Shaping a nanobody against an EthD family reductase

The target is a bacterial EthD family reductase: MIRVSVLYPASEGKKFDVDYYKNKHMKLATERLKPFGLIRTEVDKGVAGGTPGAAAPYVAACHFYFNAIADFQKGMGTHGKELIADIPNYTNIQPQIQISEIIG

The starting nanobody, numbered sequentially rather than by an antibody scheme: QVQLVESGGGLVQPGRSLRLSCAASGYIHGMGIWAWYRQAPGKQRELVASIISNIPLEYADSVKGRFTISRDNGKNTVYLQMNSLKPEDTAVYYCNVNSDEYWGQGTQVTVSS

All structures and binding effects here are predicted, not measured, and may be mistaken.

The first variant, Ile28Thr + Leu57Asn + Glu58Thr, is strongly disfavored by the calculation. In the starting nanobody's CDR2 loop, Leu57 lies against target helix residues Gln73, Met76 and Gly77, and Glu58 also meets that glycine. Binder Ile28, in CDR1, only grazes target Gln94. The variant cannot be placed reliably on the target, perhaps because polar asparagine covers the helix poorly.

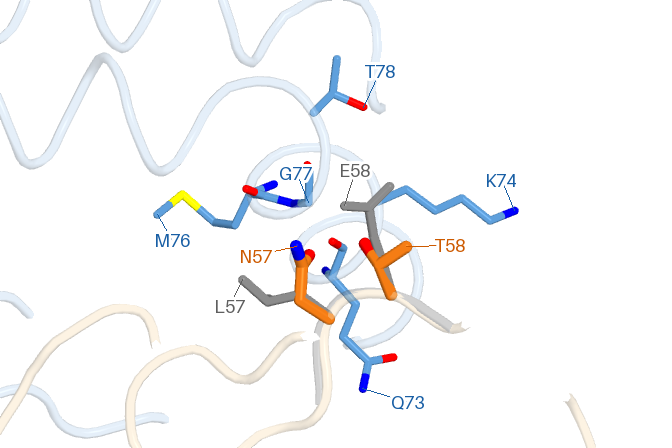
Leu57Asn + Glu58Thr overlaid on the parent pose near target Gln73, Met76 and Gly77, with old side chains gray, new ones orange and target residues blue. The close-ups each come from a single predicted structure, whose polar contacts are dashed; a bond that most other predictions lack is treated as absent in the text.

Met31Ile + Pro56His + Asn98Asp is predicted to be damaging. Binder Met31, in CDR1, sits in a hydrophobic patch of target Ile84, Ile87, Pro95 and Ile97. The backbone of binder Pro56 hydrogen-bonds to target Gln73, while CDR3's Asn98 brushes target Lys81 and Ile84. No dependable pose emerges, but isoleucine may fit the patch less well, and losing proline may loosen CDR2.

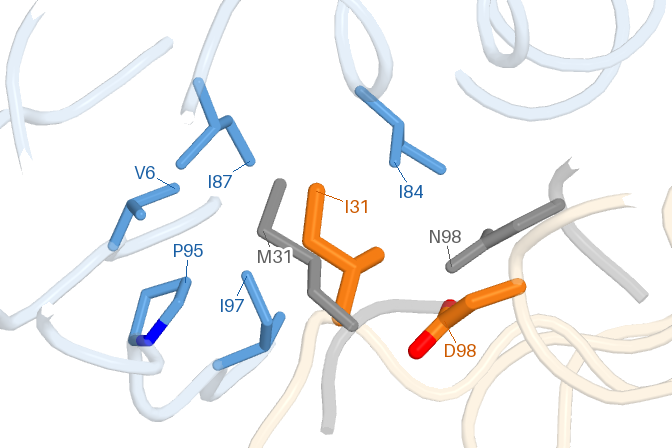
Met31Ile + Asn98Asp with target Ile84, Ile87, Pro95 and Ile97.

Leu57Arg + Asn98Tyr is expected to hurt badly. It puts a long, charged side chain where leucine covers the target helix, and a bulky ring near target Lys81 and Ile84. Either could be hard to accommodate, and the modelled complex is too uncertain to say which.

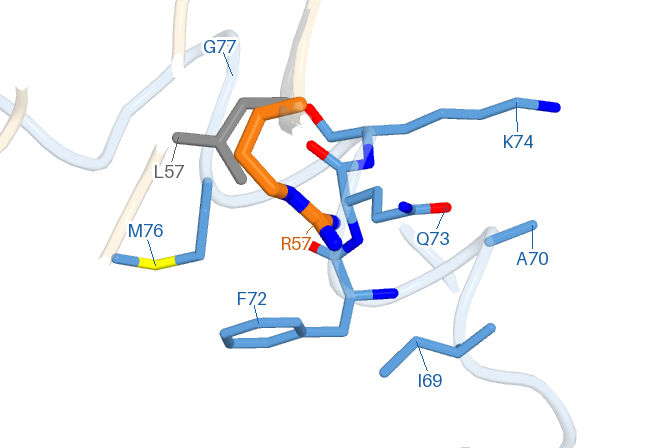
Leu57Arg overlaid on the parent pose beside target Gln73, Met76 and Gly77.

The calculation disfavors Tyr27Phe + Ile55Leu + Pro56Arg. In the parent sequence, CDR1's Tyr27 hydrogen-bonds to target Gln94, and CDR2's Ile55 rests on target Gln73 and Ile99. Phenylalanine lacks tyrosine's hydroxyl, and arginine gives up proline's restraint on the backbone that bonds to target Gln73. Without a trustworthy pose, these remain possible causes only.

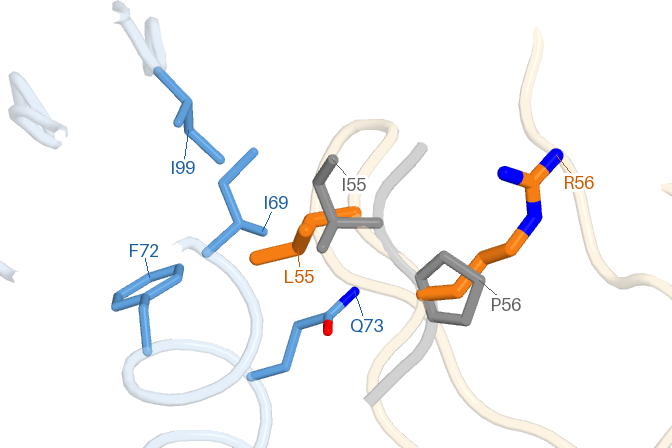
Ile55Leu + Pro56Arg with target Ile69, Phe72, Gln73 and Ile99.

Gly30Ser + Ile52Leu is predicted to be advantageous and becomes the parent sequence. Where binder Gly30 only skims target Gln94, serine hydrogen-bonds to it through both backbone and side chain, and also bonds to the backbone of target Pro95. Binder position 52 trades packing against target Ile97 for light contact with Phe72, Met76, Ile84 and Ile97. The new bonds to the target loop are a plausible source of the gain, though the changes arrive together.

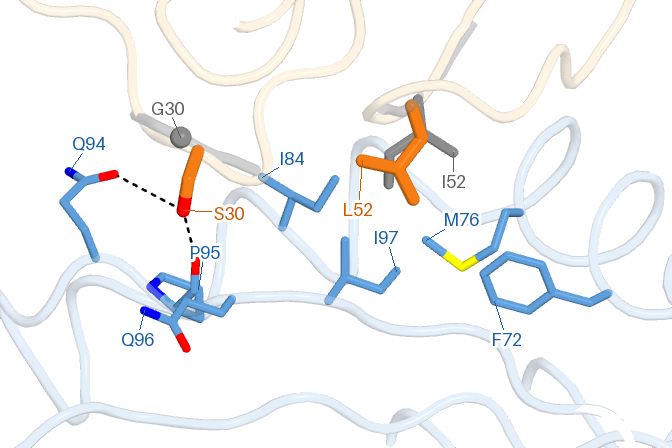
Gly30Ser + Ile52Leu with target Phe72, Met76, Gln94, Pro95 and Ile97.

Ile55Leu + Leu57Met is predicted to be very damaging. In the parent sequence, Ile55 touches target Ile99 and Leu57 covers target Gln73, Met76 and Gly77. Both replacements are hydrophobic, yet the variant finds no convincing placement. Shape may therefore matter here as well as oiliness, since methionine is longer and more flexible than leucine.

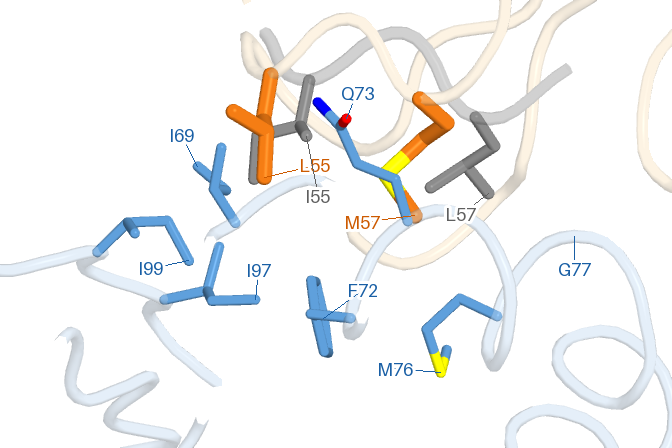
Ile55Leu + Leu57Met with target Gln73, Met76, Gly77 and Ile99.

Tyr27Arg + Ile55Arg is heavily disfavored. It removes the binder ring that leans on and hydrogen-bonds to target Gln94, and puts a charge where isoleucine meets target Ile99. The new contacts are uncertain, but that nonpolar surface seems a poor partner for arginine.

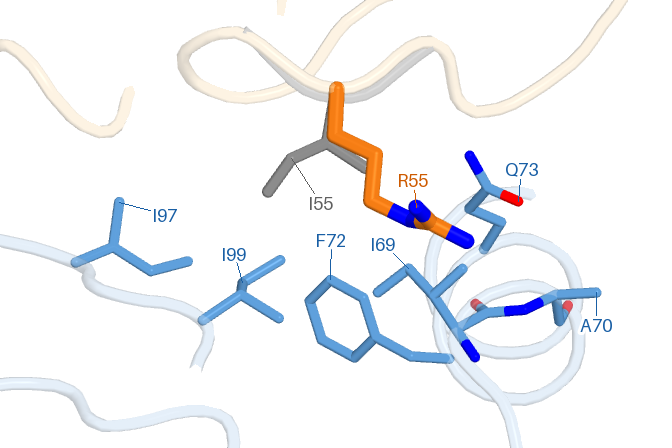
Ile55Arg overlaid on the parent pose near target Ile69, Phe72 and Ile99.

Ile55Leu + Ser99Asp is expected to help, and both changes are carried forward. Binder Leu55 keeps the contact with target Ile99 and adds Ile69, Phe72 and Gln73, spanning strand and helix. In CDR3, Ser99 grazes target Ile84, whereas Asp99 has no lasting contact. The wider packing is the likelier explanation. Leu55 also appears in earlier disfavored variants, which suggests that its companion changes were the trouble there.

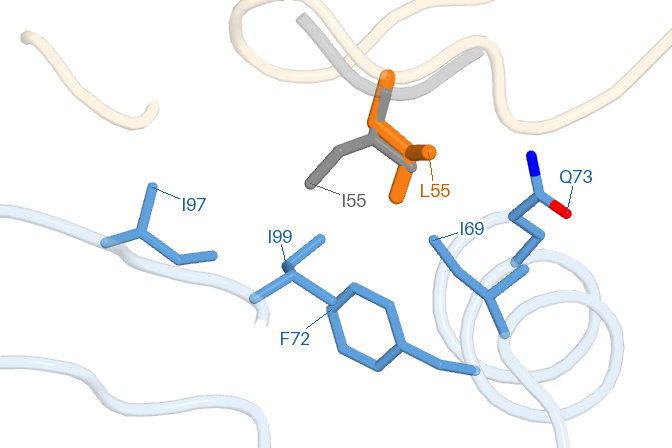
Ile55Leu with target Ile69, Phe72, Gln73 and Ile99.

His29Asn + Leu52Ile + Leu55Ile is expected to hurt. In CDR1, His29 lies against target Gln94 and Pro95, but asparagine keeps only Gln94. Binder position 52 loses its faint contacts with target Phe72 and Ile97, position 55 retreats to target Ile99 alone, and the unchanged Leu57 loses target Gly77. The cost probably reflects this general thinning of the packing.

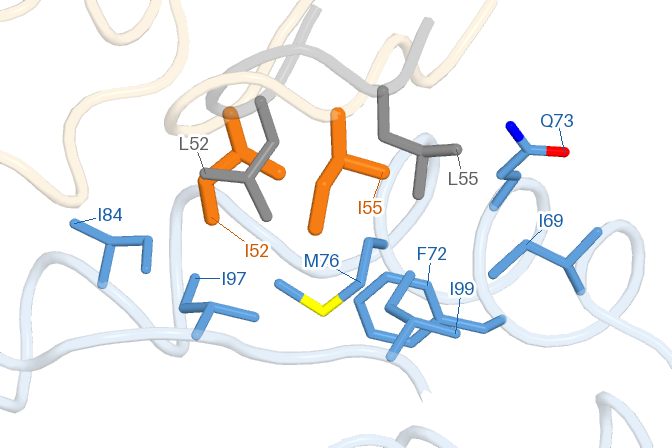
Leu52Ile + Leu55Ile with target Ile69, Phe72, Met76, Ile97 and Ile99.

The calculation strongly disfavors Ser30Leu + Leu57His + Glu58Gln. Leucine cannot make the side-chain hydrogen bonds that binder Ser30 offers the target loop at Gln94 and Pro95. The CDR2 changes also alter the residues resting on target Met76 and Gly77. No reliable pose results, possibly because both loops are disturbed at once.

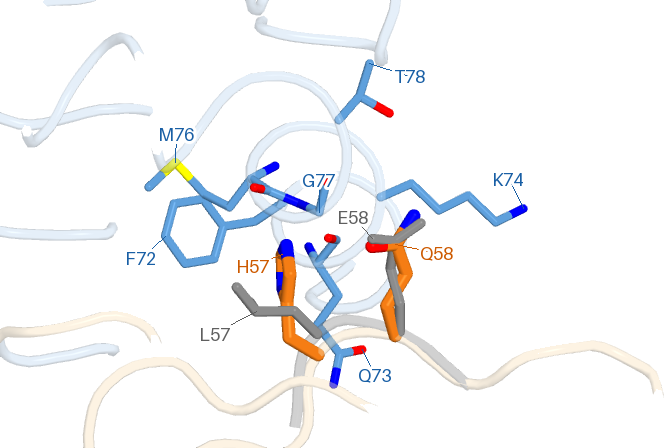
Leu57His + Glu58Gln overlaid on the parent pose beside target Gln73, Met76 and Gly77.

Tyr27Phe + Ile33His + Asp99Asn is predicted to do substantial damage. Binder Ile33, in CDR1, nestles against target helix residues Gly80, Lys81 and Ile84, where a polar ring may fit poorly. The binder also loses the Tyr27 hydroxyl near target Gln94, while its Asp99 has no stable contact to lose. The variant's own placement is unresolved.

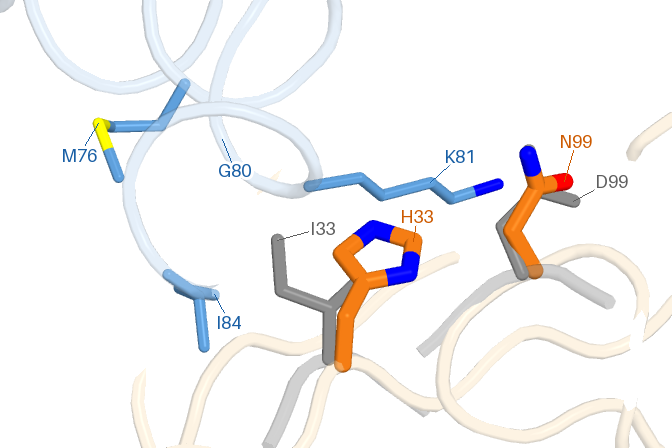
Ile33His + Asp99Asn with target Gly80, Lys81 and Ile84.

Ala35Ile + Leu57Asp is expected to hurt greatly. Binder Leu57 covers target Met76 and Gly77, which offer no positive charge to offset burying an aspartate. Binder Ala35 makes no consistent target contact, so extra bulk there might act through the nanobody's own structure. There is no credible pose to check either idea against.

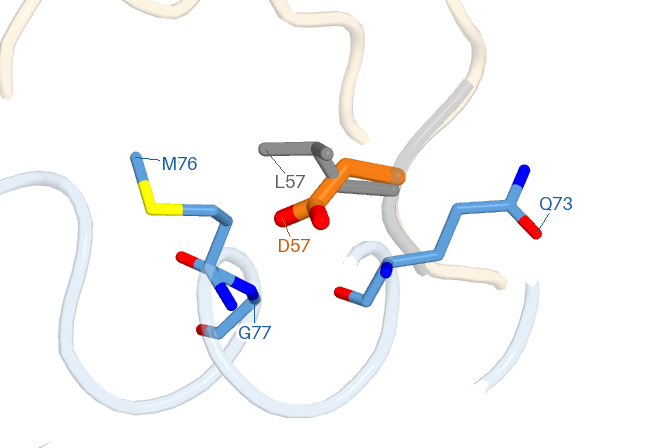
Leu57Asp overlaid on the parent pose near target Gln73, Met76 and Gly77.

Ser30Gln + Met31Leu + Gly32Ala is favored by the calculation and becomes the parent sequence. Binder Gln30 gives up serine's bonds to target Gln94 and Pro95, instead lying against Gln96 and hydrogen-bonding to the backbone of Ile97 in the target strand. Binder Leu31 keeps target Ile84, Pro95 and Ile97 and exchanges Ile87 for Val6. Binder position 32 has no persistent contact before or after, and Tyr27 loses its hydrogen bond to target Gln94. Closer engagement with the strands may outweigh the lost loop bonds.

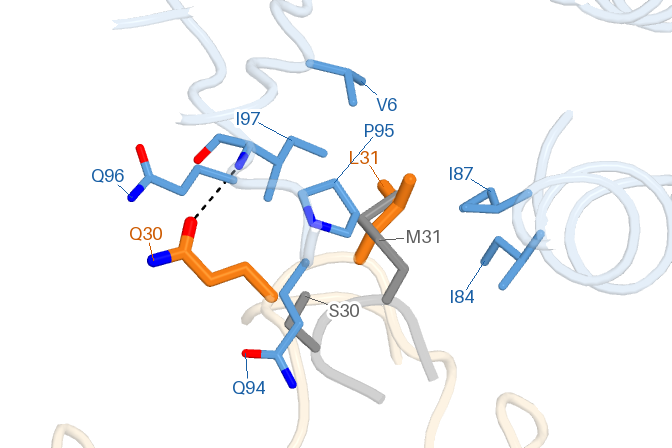
Ser30Gln + Met31Leu with target Val6, Ile84, Pro95, Gln96 and Ile97.

Ile33Thr + Asn98Asp is predicted to be highly damaging. In the parent sequence, Ile33 covers target Gly80, Lys81 and Ile84, and Asn98 rests against the same lysine. Threonine offers less hydrophobic surface, which may explain the loss. Aspartate might seem a natural partner for lysine, but the variant yields no dependable pose to support that pairing.

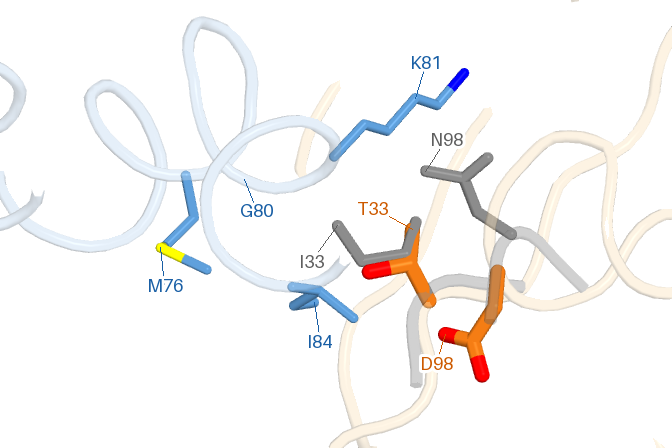
Ile33Thr + Asn98Asp overlaid on the parent pose beside target Gly80, Lys81 and Ile84.

Leu31Tyr + Ile33Met + Leu57Val is sharply disfavored. Tyrosine may be too large for leucine's place among target Val6, Ile84, Pro95 and Ile97. Methionine changes the shape presented to target Gly80, and valine may be too short to cover target Met76. With the pose unsettled, these effects cannot be separated.

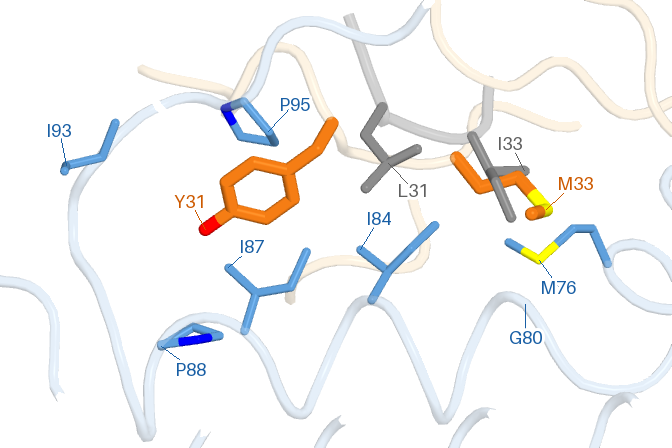
Leu31Tyr + Ile33Met with target Gly80, Ile84, Ile87 and Pro95.

Ile33Leu + Leu57Asn is expected to hurt severely. The first change merely moves a branch in the side chain facing target Gly80, Lys81 and Ile84, while the second puts a polar amide at the contact with target Gln73, Met76 and Gly77. No clear placement emerges. Asparagine is the more obvious suspect, but that does not show that leucine is tolerated at binder position 33.

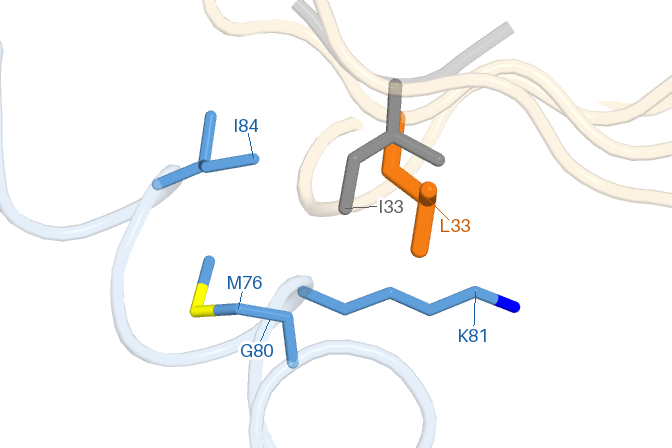
Ile33Leu with target Met76, Gly80, Lys81 and Ile84.

Gln30Ser + Leu31Met is disfavored by the calculation. Serine regains its hydrogen bonds to target Gln94 and Pro95 at the expense of Gln96 and Ile97, and methionine swaps target Val6 for Ile87. A salt bridge also appears between binder Asp99 and target Lys81, yet does not compensate. Because binder Ala32 stays, this comparison supports Gln30 and Leu31 as a pair, without separating them.

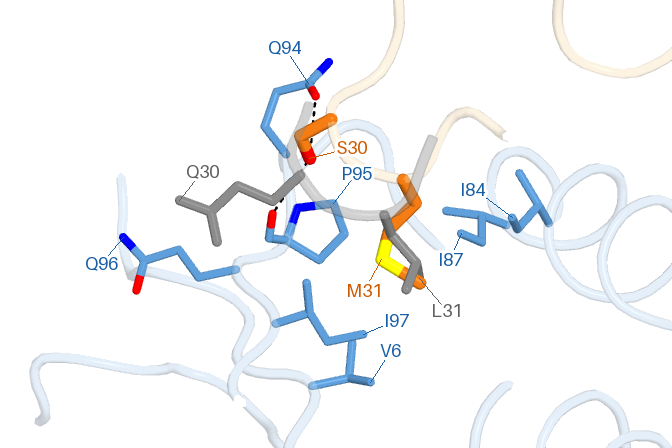
Gln30Ser + Leu31Met with target Val6, Ile87, Gln94, Pro95, Gln96 and Ile97.

The best design overall carries Gly30Gln + Met31Leu + Gly32Ala + Ile52Leu + Ile55Leu + Ser99Asp. The calculation favors it strongly over the start, with moderate confidence in its predicted interface.

Its sequence is: QVQLVESGGGLVQPGRSLRLSCAASGYIHQLAIWAWYRQAPGKQRELVASILSNLPLEYADSVKGRFTISRDNGKNTVYLQMNSLKPEDTAVYYCNVNDDEYWGQGTQVTVSS

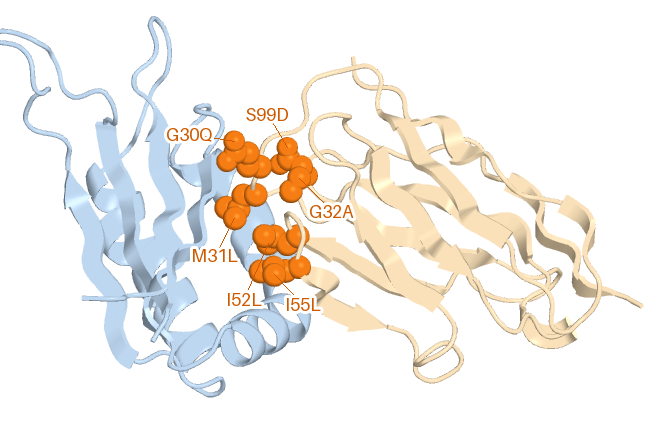
The final complex, with the target pale blue, the binder pale orange and side chains that differ from the start as orange spheres.

Against this target, the predictions favor branched hydrophobic side chains at the core of the interface. Binder Leu31 meets target Val6, Ile84, Pro95 and Ile97, and binder Ile33 covers target Gly80, Lys81 and Ile84. In CDR2, Leu55 spans target Ile69, Phe72, Gln73 and Ile99, while Leu57 covers target Gln73, Met76 and Gly77.

Around that core, the favored design has hydrogen bonds from binder Gln30 to the target Ile97 backbone, from the binder Pro56 backbone to target Gln73, and from framework Tyr37 to target Lys81. Binder Tyr27 and His29 lay their rings on the target loop around Gln94, and binder Glu58 and Asn98 touch target Gly77 and Lys81, respectively.

The predictions argue against charged or polar residues at the core positions, and against assuming that extra hydrogen bonds or a salt bridge will outweigh a good fit. Every variant replacing binder Ile33 or Leu57 is strongly disfavored, even with hydrophobic substitutes. Those changes always come with others, so the individual blame is inferred, but keeping both residues is the choice the predictions best support.